Side-chain replacements in a nanobody against a Methylobacteriaceae carrier domain

A lone tyrosine, set in a loop between two aspartates, marks this largely acidic site on a carrier domain-containing protein from Methylobacteriaceae. No nanobody described here has been made or assayed, and all structures and binding effects are predictions.

Target: MELTDADRIEEYIAGFISKELGIPESDVDYDLNFGAFGLSSMSGMKLVGRLEEELQTKIKPSMLFENPTISKLAEAIAARGSTSNAA

Starting nanobody: QVQLVESGGGLVQTGGSLRLSCAASGRTGSRTSYGWFRQAPGKEREFVSSIRGVDGSTFYANSVKGRFTISRDNAKNTVYLQMNSLKAEDTAVYYCAAVRGGTSRPRNPNSYSYWGQGTQVTVSS

This is the structural model for those sequences.
Amino acid sequence: MELTDADRIEEYIAGFISKELGIPESDVDYDLNFGAFGLSSMSGMKLVGRLEEELQTKIKPSMLFENPTISKLAEAIAARGSTSNAA
Amino acid sequence: QVQLVESGGGLVQTGGSLRLSCAASGRTGSRTSYGWFRQAPGKEREFVSSIRGVDGSTFYANSVKGRFTISRDNAKNTVYLQMNSLKAEDTAVYYCAAVRGGTSRPRNPNSYSYWGQGTQVTVSS
């Protein structure tokens, strides 16, 4: 998965939430706060771990608080990937 | 993130047809879901139709079933509402709405994050 591909990252996160919460992927709102979904803190940490493994990059748990929707989190991760490669 | 522009409204006689278009731009991934809502003067905005981005499933208000058809052209990033057998009761401003991904409540206007400016449809006797 491309670190700078926010759309692909969004789809990955949406798939995780769909499976974790048992809701159809067609019901997942990319602009809804994670807490409004009913995503627990434990499930949030599980998501971070899955993203770190899939993207092969460190993701601080604080990113979920700072970027509390699927769309915002994916954009923040993609932006970091671009900056990281420039160094 | 998503901008929506409706077109195709106008004046039409009872029994006639119109096709509304909603041109979407910005971050409009294939999983974006769209809805049509309408509002007549002095009334609450009401659900007309919606289409889910993930699986293409469609929903209709009972008052428009069999007369209206929602469709989508992904290549043009455009959603359509074909309105046939129009009635005076269909007179309203029609709004296109969108949510990135989907919603468990496709008929609820609060489920949609992005809205167009509206297009007037007037059905005369």
């Amino acid at each position: 998965m491309e670190l700078t591909d926010a759309d692909r990252i969004e789809e990955y996160i949406a798939g995780f939430i769909s499976k974790e919460l048992g809701i159809p992927e067609s019901d997942v709102d990319y602009d809804l706060n994670f807490g409004a979904f009913g995503l627990s803190s434990m499930s949030g940490m599980k998501l971070v771990g899955r993203l770190e493994e899939e993207l092969q990059t460190k993701i601080k748990p604080s990113m979920l608080f700072e970027n509390p929707t699927i769309s915002k989190l994916a954009e923040a991760i993609a932006a970091r990937g671009s900056t990281s490669n420039a160094a | 993130q998503v901008q929506l522009v409706e077109s195709g409204g106008g004046l039409v006689q009872t029994g006639g047809s119109l096709r509304l278009s909603c041109a979407a731009s910005g971050r409009t991934g294939s999983r974006t879901s769209y809805g049509w809502f309408r509002q007549a003067p002095g009334k609450e905005r009401e659900f007309v139709s919606s289409i889910r981005g993930v699986d293409g499933s469609t929903f209709y208000a009972n008052s428009v079933k069999g007369r209206f058809t929602i469709s989508r052209d992904n290549a043009k990033n455009t959603v359509y509402l074909q309105m046939n057998s129009l009635k005076a009761e269909d007179t309203a401003v029609y709004y296109c709405a969108a949510v990135r991904g989907g919603t468990s409540r496709p008929r609820n206007p609060n489920s949609y994050s992005y809205w167009g400016q509206g297009t007037q449809v007037t059905v005369s006797s």

Numbering is sequential along each chain, without an antibody scheme. The site comprises the target's V28–D31 loop, including the tyrosine Y30, and helical residues A6, D7, E10, E11, E25–D27, S71 and E75. The binder's CDR1 presents R27 and R31 to the acids, CDR2 meets target S26 and D27, and CDR3 pairs its backbone with the loop. Each trial places replacements in the working design, the best binder so far, and is compared with it.

Trial 1 combines G29S and S113T, and comes out ahead in the prediction. Binder S29 only grazes target D7, while T113 turns a marginal contact with target D31 into a hydrogen bond and packing. Threonine's added methyl group plausibly improves the fit, though the replacements are not tested separately. Both enter the working design.

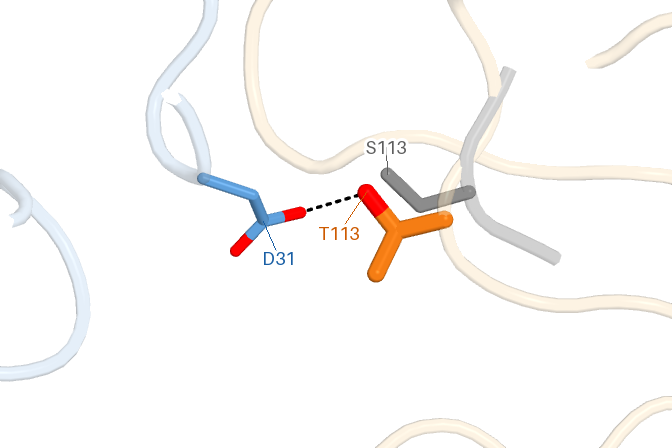
S113T beside target D31, with the old side chain gray, the new one orange and target residues blue. Here and below, any dashes link polar atoms that lie close in one sampled model; a bond that most other predictions lack is treated as absent in the text.

With R52N and N108L in trial 2, predicted binding is much stronger. Position 52 gives up a salt bridge to target D27, and the shorter asparagine packs against target S26 and hydrogen-bonds to its backbone. Binder V54 gains contact with target E25, and D55 with target S26, suggesting that CDR2 settles closer. Position 108 has no stable contact before or after, but may contribute indirectly. Both are retained.

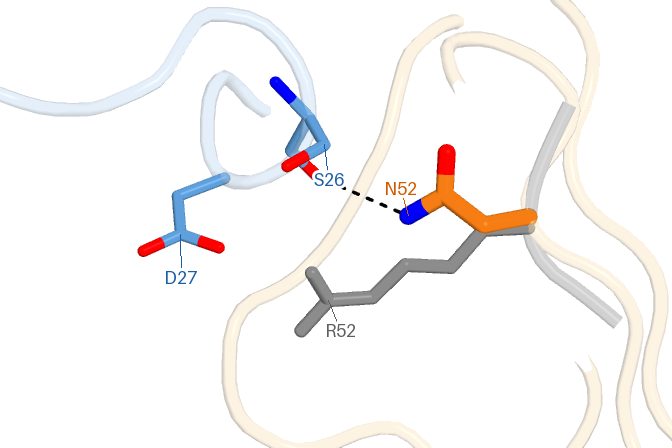
R52N with target S26 and D27.

Trial 3, R27K with V99Y, is far inferior by the score. No reliable binding pose emerges. Binder R27 had bridged target D7, E10 and E75, which lysine's smaller charged group may span poorly. Tyrosine could also crowd the space by target D29 and D31. Neither is kept.

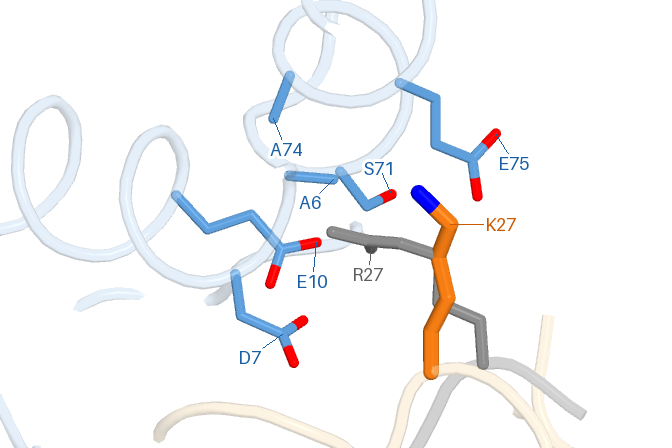
R27K near target A6, D7, E10 and E75.

N52R and S104Y, in trial 4, are expected to hurt greatly. The complex cannot be modelled with confidence. The first undoes the asparagine fit against target S26, and the second puts a large ring where serine rested on target D27. Since earlier designs accommodate R52, the tyrosine is the likelier obstacle to docking. Both are dropped.

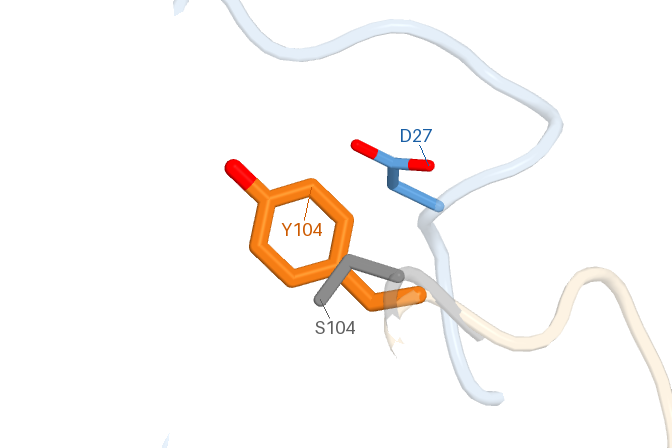
S104Y near target D27, with the variant superimposed on the earlier design's pose.

Trial 5 introduces S57R and S111G, and the variant is superior by the score. Position 57 makes no lasting contact with either side chain, position 111 still just brushes target D29, and binder G102 loses a backbone hydrogen bond to that aspartate. These contacts do not explain the gain, although added positive charge may suit the acidic surface. Both join the working design.

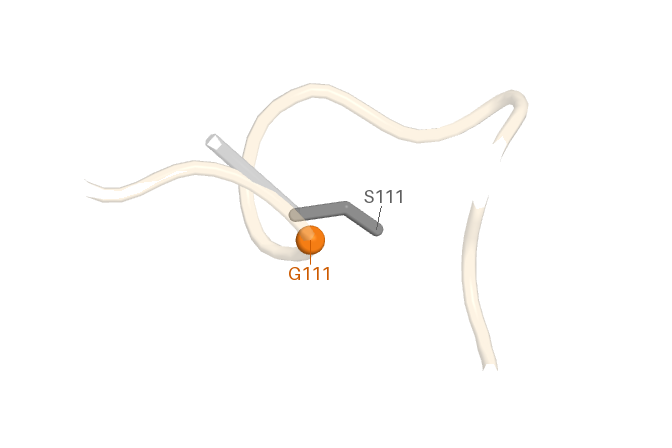
S111G, with no target residue close enough to be drawn.

Predicted binding is weaker in trial 6, with R27H and S29H. Binder H29 gains packing on target D7, E11 and Y30, plus hydrogen bonds to D7 and E10. H27, however, only hydrogen-bonds to target E75, where arginine made salt bridges to D7, E10 and E75. Losing that charge probably outweighs the new contacts, and the working design stands.

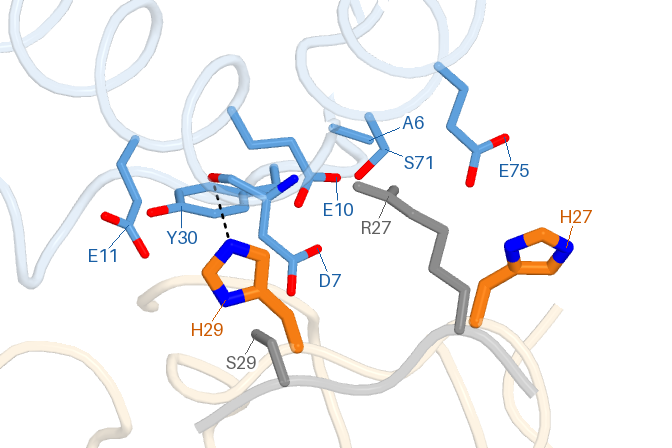
R27H and S29H among target D7, E10, E11, Y30 and E75.

S29K with G102V puts trial 7 far behind in the prediction. Its pose is uncertain. Binder S29 had little contact to lose, whereas G102 hydrogen-bonded, backbone to backbone, with target V28. A branched side chain may obstruct so close an approach. The pair is discarded.

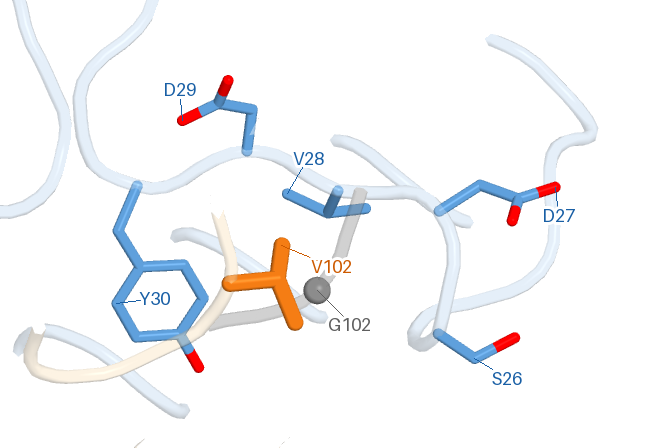
G102V against the target's S26–Y30 stretch.

Trial 8 pairs G102A with T103A and is expected to hurt severely. No dependable pose is found. The original residues paired with the backbone of target V28 and S26, respectively. Alanine can make the same bonds, so the cause may be crowding at 102 or altered loop shape. Neither carries forward.

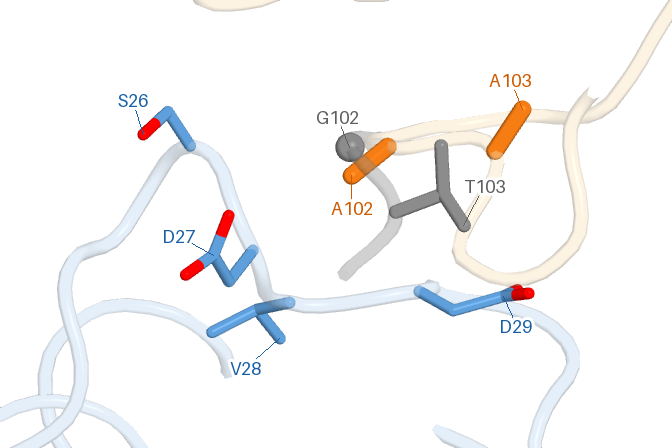
G102A and T103A alongside target S26, D27, V28 and D29.

In trial 9, S29D and G101R make predicted binding much weaker. Binder R101 packs on target Y30, which glycine only skimmed, and R57 and S104 gain bonds to target D27. But binder D29 loses touch with target D7, and binder R31 loses its packing on E11 and its bonds to E25 and Y30. Repulsion of the aspartate or crowding by the new arginine could be responsible. Both are set aside.

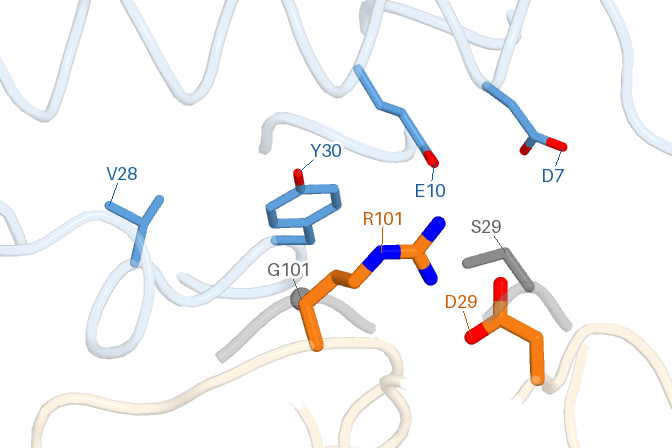
G101R and S29D near target D7, E10, V28 and Y30.

G101I and G102N leave trial 10 far inferior by the score. The model offers no trustworthy placement. Both glycines lay against the target loop around V28, where side chains may lack room or restrict the backbone's shape. The glycines stay.

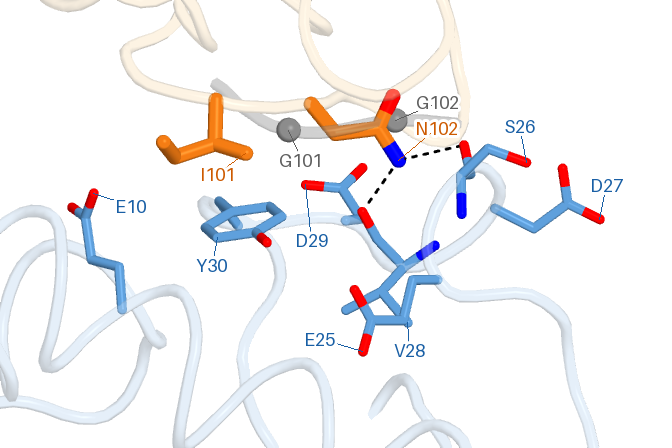
G102N and G101I by target E10 and the E25–Y30 stretch.

Trial 11, with G101E and S104R, comes out far behind in the prediction. Docking is unresolved. Glutamate brings bulk and negative charge to an acidic site near target Y30. Arginine complements target D27 in charge but may be too large for serine's place. Neither is adopted.

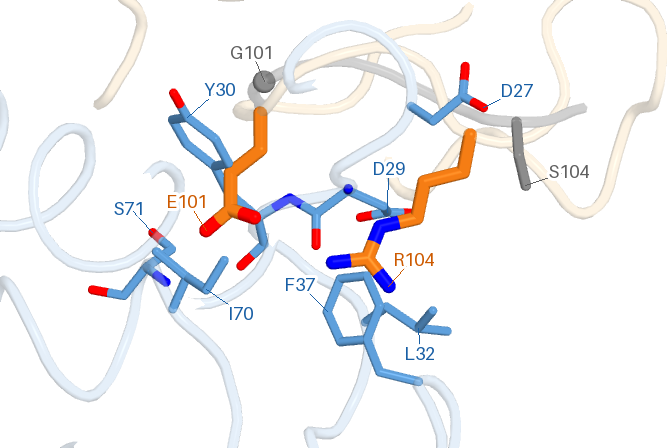
S104R and G101E near target D27, D29 and Y30, with the variant superimposed on the earlier design's pose.

For R31G and V99A in trial 12, predicted binding is far weaker. Glycine forfeits the arginine's salt bridges to target E11 and E25 and its hydrogen bond to Y30. Alanine no longer reaches target D31, and binder R100 also loses its hold there. Both truncations plausibly contribute, and both are rejected.

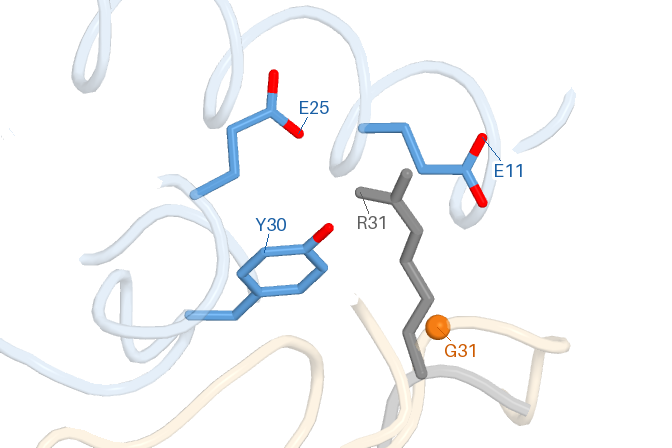
R31G with target E11, E25 and Y30.

Trial 13 applies V99R and Y114D, which are expected to hurt substantially. No convincing pose results. Both original residues packed on target D31, and the tyrosine also hydrogen-bonded to it. Aspartate would set like charges together, while arginine may overfill valine's space. The working design is unchanged.

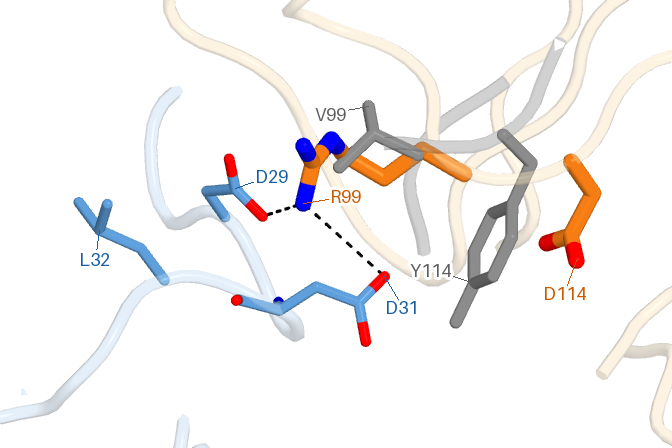
V99R and Y114D near target D29, D31 and L32.

T103P with R107G, trial 14, is inferior by the score. Proline lacks an amide hydrogen, and threonine's backbone bond to target S26 disappears. Binder N52, V54 and S104 also lose packing along target E25–D27, apparently outweighing new bonds to target A6 and D29. Position 107 has no persistent contact either way. Neither is retained.

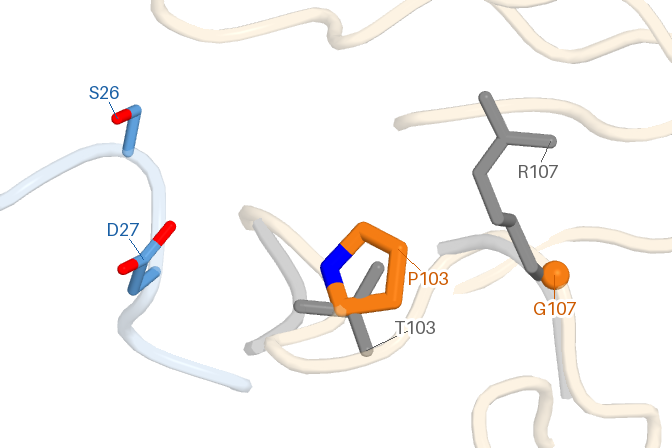
T103P and R107G, shown with target S26 and D27.

Trial 15 carries R100K and T113I and falls far behind in the prediction. Binder K100 keeps the salt bridge to target E10 and the hydrogen bonds to Y30, D31 and S71, but loses the bridge to D7 and packing on D31. Isoleucine packs on target D31 as threonine did, though it places a wholly nonpolar group beside a charge. Both are dropped.

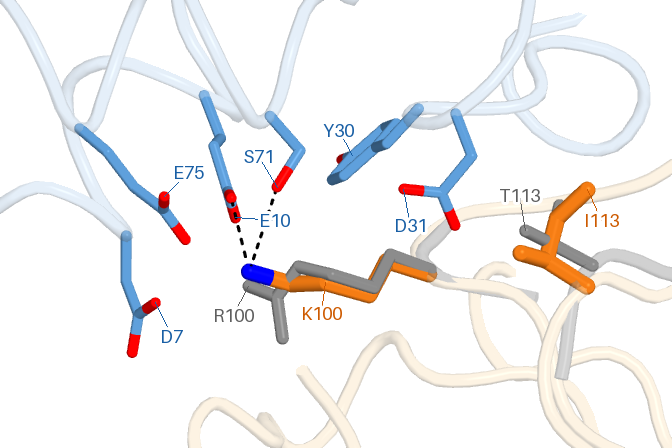
R100K and T113I with target D7, E10, Y30, D31 and S71.

With R27N and G102L, trial 16 has much weaker predicted binding. The pose is again unreliable. Neutral asparagine cannot reproduce the salt bridges to target D7, E10 and E75, and leucine adds bulk where glycine met the backbone of target V28. Either could suffice, and neither is kept.

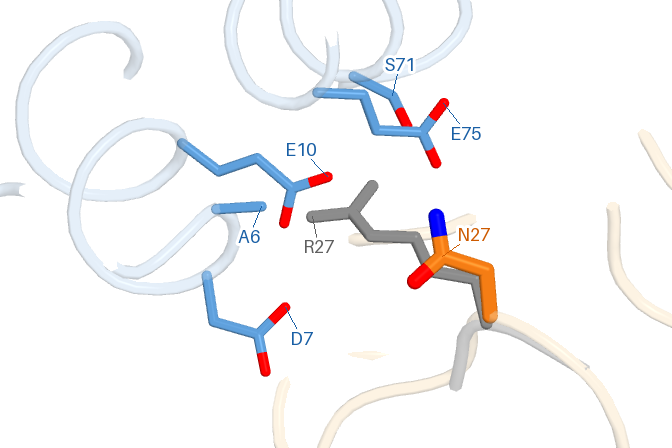
R27N near target D7, E10 and E75, with the variant superimposed on the earlier design's pose.

R100K and S104H are expected to hurt in trial 17. Histidine packs on target D27 as serine did. Lysine again misses target D7, suggesting that arginine's broad charged group is needed to reach both D7 and E10. Packing on target D31 survives here, perhaps explaining a smaller setback than in trial 15. The pair is not adopted.

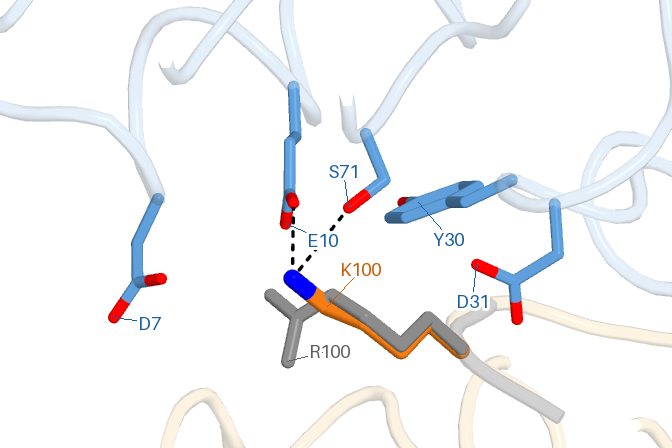
R100K among target D7, E10, Y30, D31 and S71.

The best design overall is that of trial 5, carrying G29S, R52N, S57R, N108L, S111G and S113T. It is far superior to the start by the score, with a confidently modelled interface.

Final nanobody: QVQLVESGGGLVQTGGSLRLSCAASGRTSSRTSYGWFRQAPGKEREFVSSINGVDGRTFYANSVKGRFTISRDNAKNTVYLQMNSLKAEDTAVYYCAAVRGGTSRPRLPNGYTYWGQGTQVTVSS

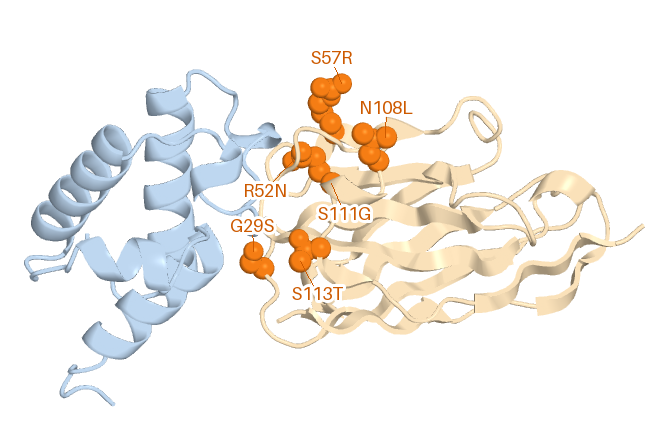
The final complex, with the target pale blue, the binder pale orange and side chains that differ from the start as orange spheres.

The predictions favor arginines at binder positions 27, 31 and 100, facing target D7, E10, E11, E25 and E75. They favor glycines at 101 and 102 and threonine at 103, letting CDR3 pair with the target's S26–Y30 backbone, with a small serine at 104. Compact, polar N52 suits target S26, while V99, T113 and Y114 enclose target D31. Because replacements came in pairs, these preferences remain inferences. The changes to avoid are shortening or neutralizing those arginines, adding acids near this acidic surface, enlarging residues 99, 101, 102 or 104, and placing proline at 103.